# Substitutions in a minibinder against a tetracycline repressor-like domain

The surface covered by this binder was mostly helical, a stretch of alanine, leucine, isoleucine and aromatic side chains interspersed with charged ones. It belonged to a tetracycline repressor-like C-terminal domain-containing protein from Actinomycetes.

Target sequence: MTRYLEALYHFLTRSHAGAAYRALLGEAQHDPEIAALLAGRDILGDTARAVVSRVAPGADPDRATGLLIGPMFFWVLSGRDPARLDPPDLARIFLAEVSPGKTACG

Starting binder, a helical protein of 81 residues: MKKKKKKKLKKLAAEFFEEALDFVYQINLDILGLSEDDAIEVFEENEEAFMEGMAKFADGEIKSPEDYDRFLERVFREESQ

Folding the sequences together gives this model.
Amino acid sequence: MTRYLEALYHFLTRSHAGAAYRALLGEAQHDPEIAALLAGRDILGDTARAVVSRVAPGADPDRATGLLIGPMFFWVLSGRDPARLDPPDLARIFLAEVSPGKTACG
Amino acid sequence: MKKKKKKKLKKLAAEFFEEALDFVYQINLDILGLSEDDAIEVFEENEEAFMEGMAKFADGEIKSPEDYDRFLERVFREESQ
């Protein structure tokens, strides 16, 4: 888990592709063609889902994927300092959140 | 203006997907433990799926694999048009 989040951190914060992805996500909010392009090609989400299924097989993979990668996207999109992201700590927090007995959804 | 903005968005999409293909390939090998053959197969499937999506987004501007190769060369050669 930690190695995956570290790799995703570097992809989103240090690569030119991360900046492009953030711009496309912004456009997808009001451009259905961009939203369809990203939805039909969600290779980052598919990869995150595969990682989630390996470490948390009892969790709903779609919800757990959002819990895993959502905090990273929030930090990056809100303009926070990348040094404030701590992938090992996010991994610990994620695993605690998908454990049985946490606050029920709905 | 929408056509000019759409051209910039095509460039951004190509930049994202080319680097994302490499990222996913490394995760499949290093984290998910796929064989090299399986990781290459996933890479090629993702690349083909992106080419198909771009053809629809481009309103048929990409009609053949040759058009797609020319599109990528133009995008990465120009970088910031």

All structures and binding effects described here were computed, and however plausible, none was measured. Each mutant was compared with the baseline, the best design up to that point, and its substitutions were carried forward only if it did better. Residues belong to the binder unless assigned to the target.

## L12E and L32F

The L12E/L32F variant showed poorer predicted binding. In the first helix, L12 had rested against target A20 and L24, while L32 had met target A50 and V51 and made a backbone hydrogen bond to target R54. The mutant could not be placed reliably, so its contacts were unknown. A charge beside nonpolar residues and a bulkier ring were both possible causes.

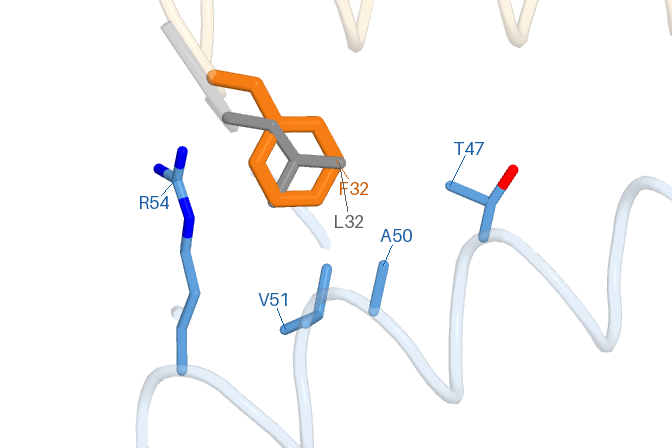
L32F near target T47, A50, V51 and R54, with the old side chain gray, the new one orange and target residues blue. Each close-up shows one of several predicted models, with close polar atoms joined by dashes; some don't hold up in repeat predictions, and the text doesn't count them.

## L9F and E15I

Following L9F and E15I, modelled binding was enhanced, and both entered the baseline. F9, early in the first helix, kept leucine's contacts with target E27 and I34 and also reached target A23 and L24. E15 had only grazed the surface, whereas I15 settled against target H16 and A20. Added nonpolar contact probably helped, though the two contributions could not be separated.

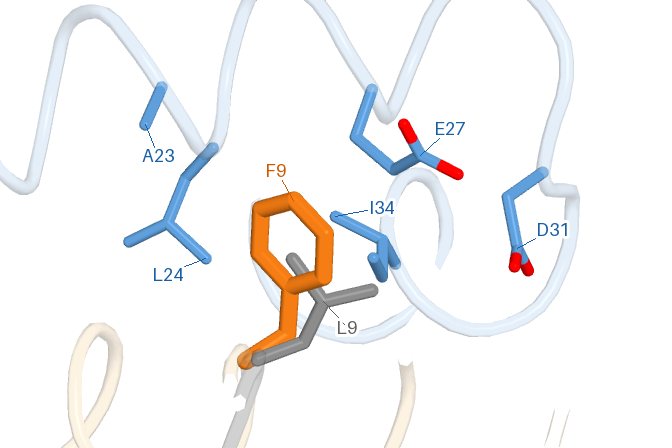
L9F among target A23, L24, E27, D31 and I34.

## F9Q and L21Y

F9Q and L21Y were predicted to leave the binder holding the target far less tightly. Q9 hydrogen-bonded to target E27 and D31 but gave up target A23 and L24. Y21 lay against target I43 as leucine had, and F57 lost target L37. Hydrogen bonds, which compete with water, may have been a poor exchange for the ring's packing.

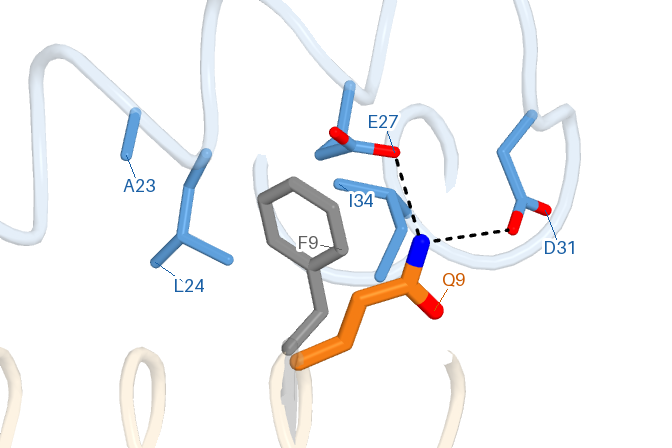
F9Q among target A23, L24, E27, D31 and I34.

## F9R and F17Y

The F9R/F17Y variant showed poorer computed binding. R9 formed salt bridges with target E27 and D31 but left target A23 and L24, and K5 lost its own bridge to target E27. Y17 kept target L38 and added packing and a hydrogen bond to the backbone of target L37. Again, new polar contacts apparently failed to replace the ring at position 9.

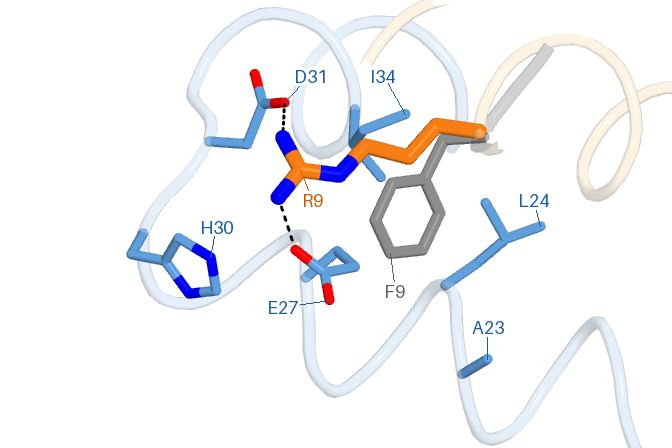
F9R with target A23, L24, E27, H30, D31 and I34.

## K5R

Following K5R, predicted binding was essentially unaltered, so K5 stayed. Both side chains, near the start of the first helix, formed a salt bridge with target E27, suggesting that either positive group would serve. A new contact between M1 and target D31 brought no evident benefit.

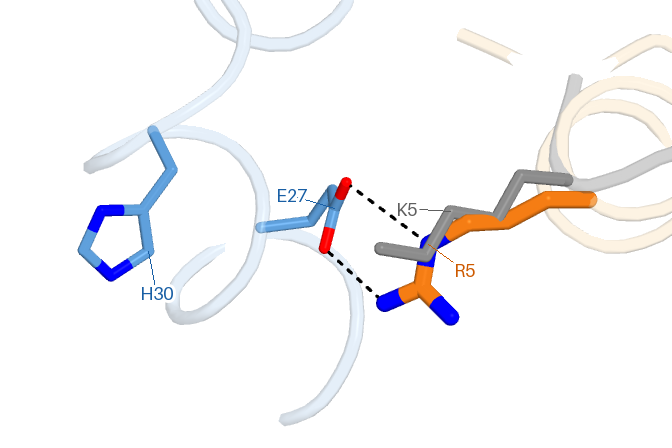
K5R beside target E27 and H30.

## V24T and G53Q

V24T and G53Q left the modelled binder gripping the target more tightly, and both were kept. T24 preserved valine's contact with target I43 and added packing and a hydrogen bond with target T47. In the second helix, G53 had scarcely reached target L37, while Q53 lay against target G40. Glycine, having no side chain, leaves room for such an approach.

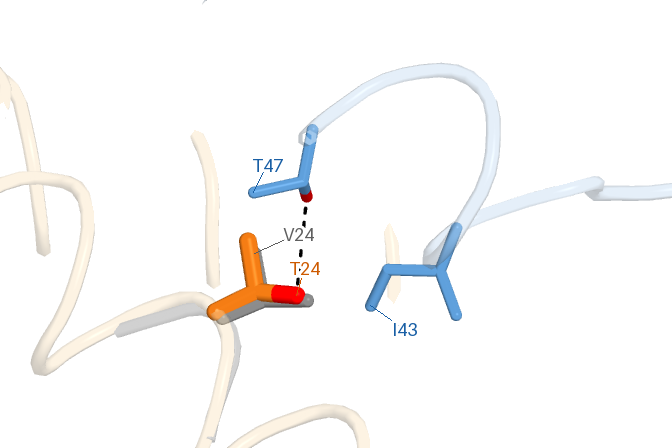
V24T beside target I43 and T47.

## E19P and E79K

The E19P/E79K variant showed much poorer predicted binding. P19 kept target A17 but lost target F11, and K79, in the third helix, made no lasting contact where glutamate had brushed target H16. K5, F9 and A20 also lost contacts. Proline lacks the backbone hydrogen that helical bonding needs, so it may have distorted the first helix.

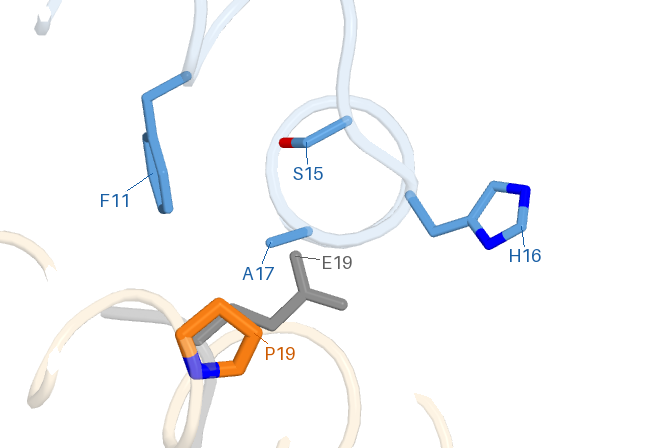
E19P near target F11, S15, H16 and A17.

## F17I and F23R

Following F17I and F23R, computed binding was reduced. F17 had touched target L37, but I17 found no stable partner. F23 had sat among target A7, L8, F11 and L44; of these, R23 retained only F11, while hydrogen-bonding to target H10. That nonpolar patch probably suited a ring better than a charge, although either loss could have mattered.

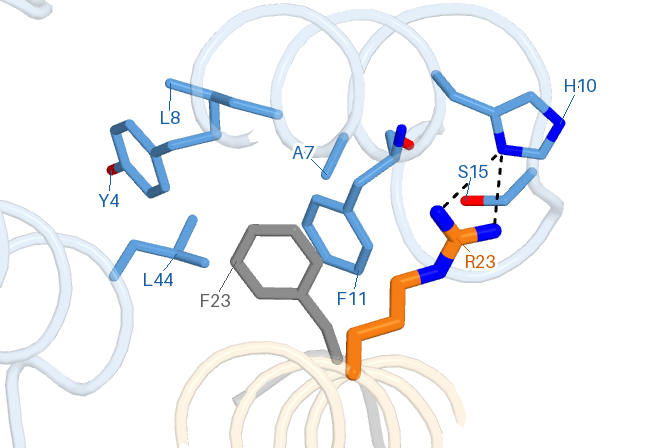
F23R with target Y4, A7, L8, H10, F11 and L44.

## T24V

T24V was predicted to leave the binder attached about as tightly, and the baseline retained T24. Restoring valine preserved contact with target I43 but removed the packing and hydrogen bond with target T47. That bond therefore seemed to be worth little, which pointed to G53Q as the likelier source of the earlier gain.

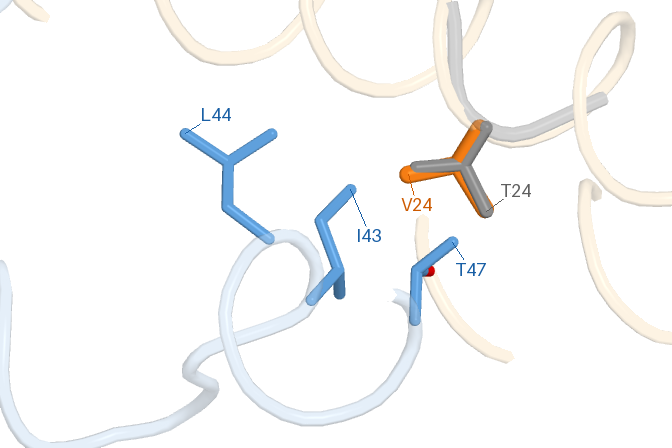
T24V beside target I43, L44 and T47.

## L32F and E79R

The L32F/E79R variant showed poorer modelled binding. F32 pressed against target A50, V51 and R54 but lacked leucine's backbone hydrogen bond to that arginine. R79 gained packing and a hydrogen bond with target H16, while T24 and N46 lost packing on target T47 and I43, respectively. The larger ring may have shifted the binder, but its effect was not isolated.

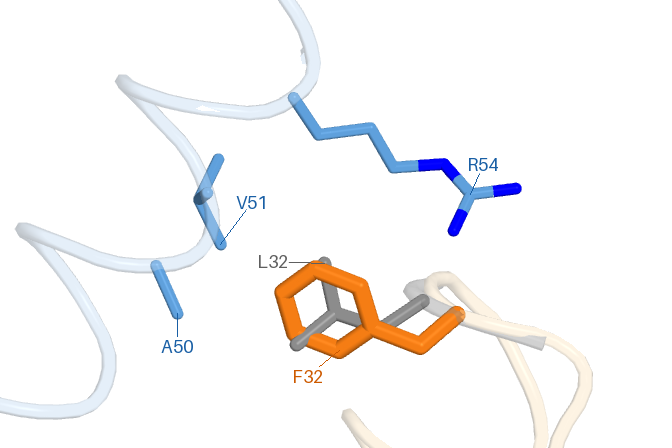
L32F against target A50, V51 and R54.

## F16D and D30T

Following F16D and D30T, predicted binding was sharply reduced. F16, midway along the first helix, had nestled among target F11, Y21, L24, L38 and L44, whereas D30 had merely skimmed target R3. No dependable arrangement emerged for the mutant. The likelier cause was aspartate, too short to fill this hydrophobic site and costly to remove from water.

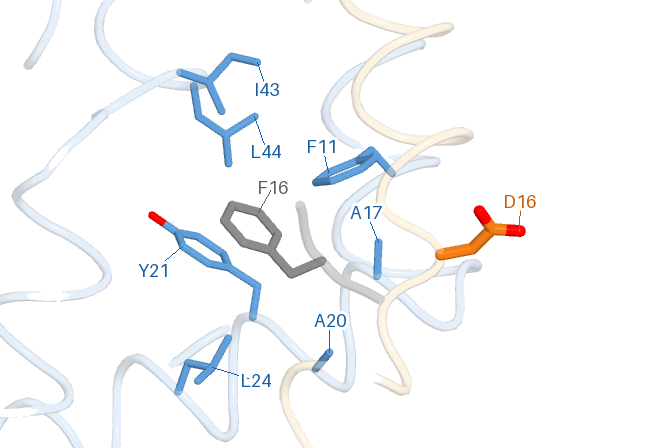
F16D, with the variant laid onto the earlier design's pose, among target F11, Y21, L24 and L44.

## A13L and I27S

A13L and I27S left the binder much more loosely bound in the prediction. L13 touched target L24 as alanine had, but S27 hardly reached target Y4 and T47, against which isoleucine had packed. T24 also lost packing on target T47, and Q53 moved from target G40 to the backbone of target L37. Small, polar serine plausibly left a gap, though leucine's bulk could have contributed.

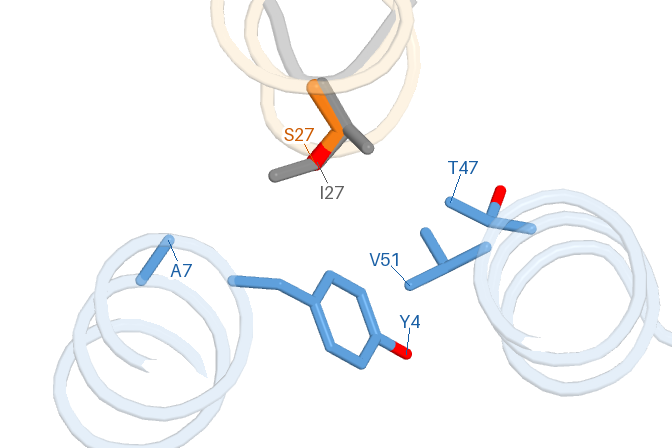
I27S near target Y4, A7, T47 and V51.

## F9T and I27F

The F9T/I27F variant showed far poorer computed binding. T9 held only target I34, giving up target A23, L24 and E27. F27 kept target Y4 and T47 and extended to target A50 and V51, while T24 lost its hydrogen bond. The result fitted a need for the ring at position 9, but left the value of F27 unresolved.

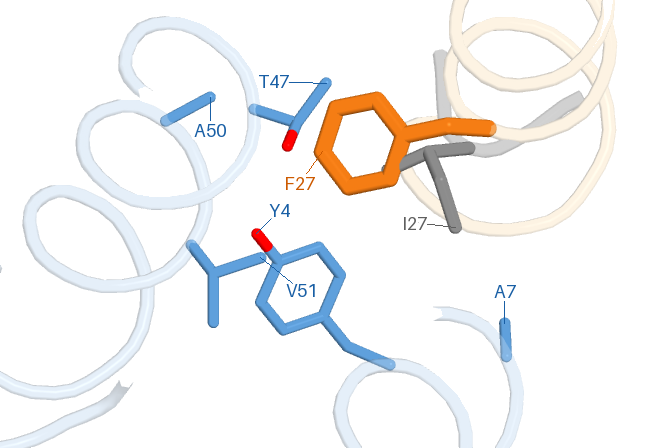
I27F among target Y4, A7, T47, A50 and V51.

## N46I and D59Y

Following N46I and D59Y, modelled binding was reduced. In the second helix, I46 lay against target R41 and I43 but could not make asparagine's hydrogen bond to that arginine, with which A49 also lost contact. In a loop, Y59 replaced a like-charge pairing with target E33 by packing and a hydrogen bond. That looked favorable, so the losses around target R41 may have outweighed it.

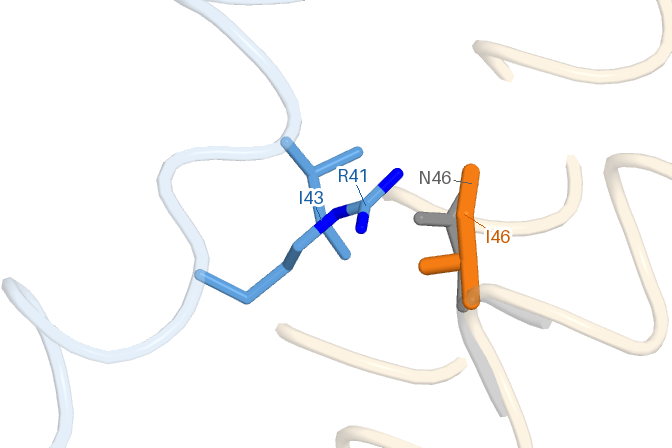
N46I beside target R41 and I43.

## I31T and E79L

I31T and E79L were predicted to tighten the binder's hold, and both joined the baseline. Late in the first helix, I31 had touched target R3, whereas T31 met target V51. L79 rested on target H16, which glutamate had only brushed, and leucine may have covered its ring better. M1 also reached target E33, and K5 gained a salt bridge with target D31. Neither substitution could be credited alone.

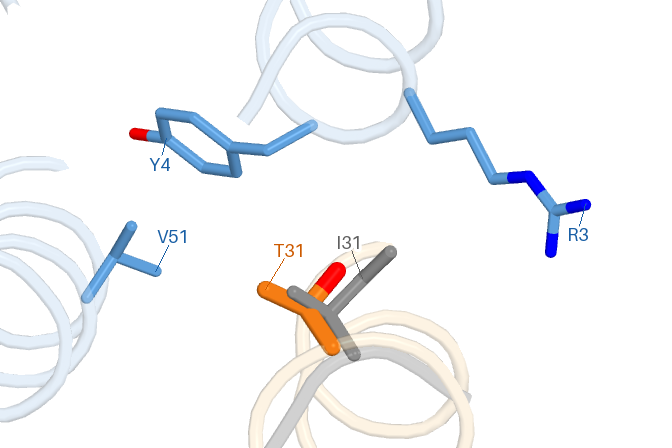
I31T near target R3, Y4 and V51.

## A20Y and N46V

The A20Y/N46V variant showed much poorer predicted binding. A20 had fitted against target F11 and I43, and N46 had hydrogen-bonded to target R41. The mutant's position was too uncertain for new contacts to be read. Tyrosine probably overfilled alanine's space, and valine had no polar group to offer the arginine.

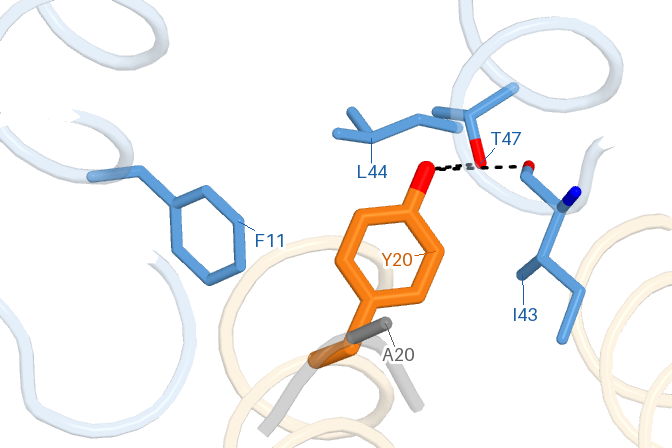
A20Y among target F11, I43, L44 and T47.

## K5R and F16R

Following K5R and F16R, computed binding was greatly reduced. R5 lost lysine's salt bridges with target E27 and D31. R16 lay along target Y21, L24 and L38 but no longer met target F11 or L44. Because K5R alone had been neutral on an earlier baseline, the charge in the hydrophobic site at position 16 was the stronger suspect.

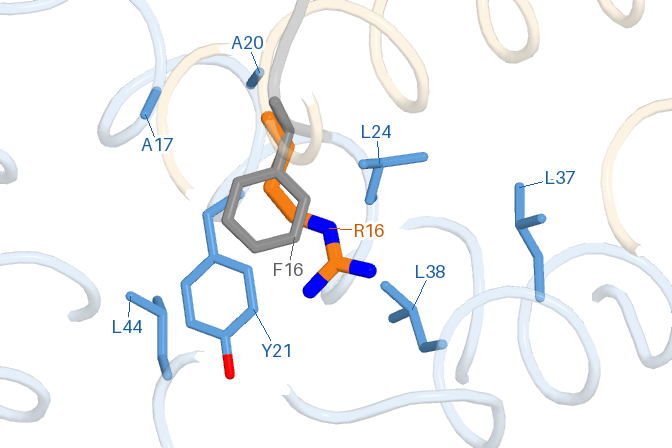
F16R with target Y21, L24, L37, L38 and L44.

## F57H

F57H left the modelled binder holding on far less tightly. From the second helix, F57 had covered target E33, I34 and L37, of which histidine retained only E33. M1 lost its contacts nearby, and K5 lost its bridge to target D31. This lone substitution suggested that a smaller, more polar ring was a poor match for those aliphatic side chains.

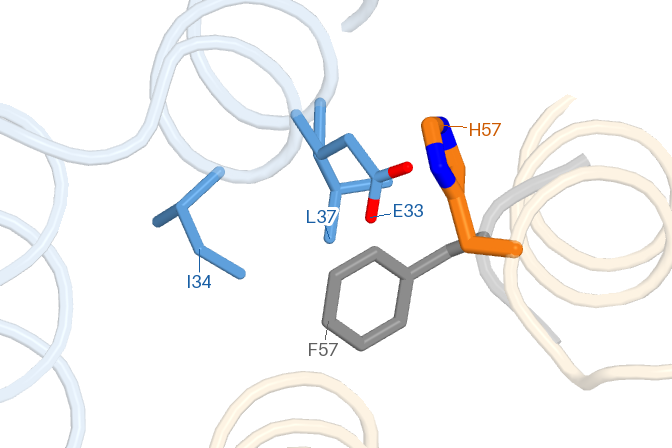
F57H against target E33, I34 and L37.

## N46Y

The N46Y variant showed better predicted binding and became the baseline. Y46 preserved the hydrogen bond to target R41 and the contact with target I43, added packing against target R41 and D46, and hydrogen-bonded to the latter. E45 gained a salt bridge with target R41, although A20 and F50 lost some packing. Unlike isoleucine or valine, tyrosine offered both a broad surface and a polar tip, which may explain its advantage.

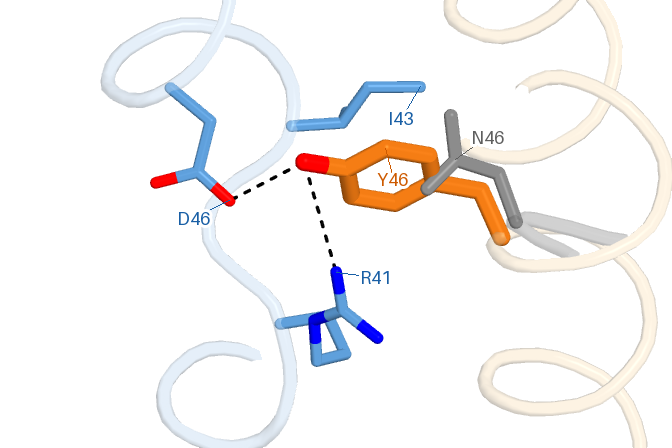
N46Y beside target R41, I43 and D46.

## The final design

The best design overall carried L9F, E15I, V24T, I31T, N46Y, G53Q and E79L. It was predicted to bind far better than the starting design, with a confidently modelled interface.

Final sequence: MKKKKKKKFKKLAAIFFEEALDFTYQINLDTLGLSEDDAIEVFEEYEEAFMEQMAKFADGEIKSPEDYDRFLERVFRELSQ

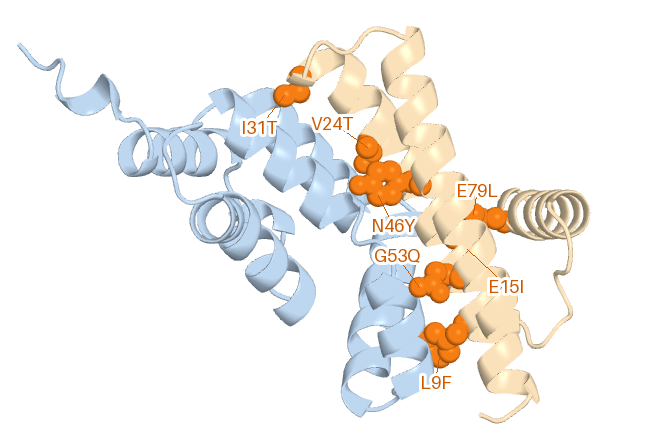
The whole final complex, with the target pale blue, the binder pale orange and side chains that differ from the start as orange spheres.

## What this target wants from a binder

The predictions favored phenylalanines against the target's nonpolar surface: F9 by target A23, L24 and I34, F16 by target F11, Y21 and L44, F23 by target A7, L8 and F11, and F57 by target I34 and L37. Only F57 was tested alone. Paired substitutions also supported a small residue at binder position 20 and aliphatic ones at 12, 15, 27 and 32.

Around that core, the predictions favored tyrosine at position 46, reaching target R41 and D46, and the pairing of T31 with L79. Glutamine at 53 probably helped, although its contact with target G40 did not persist in the final model. Position 5 accepted lysine or arginine, and position 24 valine or threonine.

The changes to avoid, as far as the predictions showed, were polar or charged replacements for the core rings, bulk at position 20 and proline within the first helix. New hydrogen bonds and salt bridges did not rescue mutants that had surrendered a core ring's packing.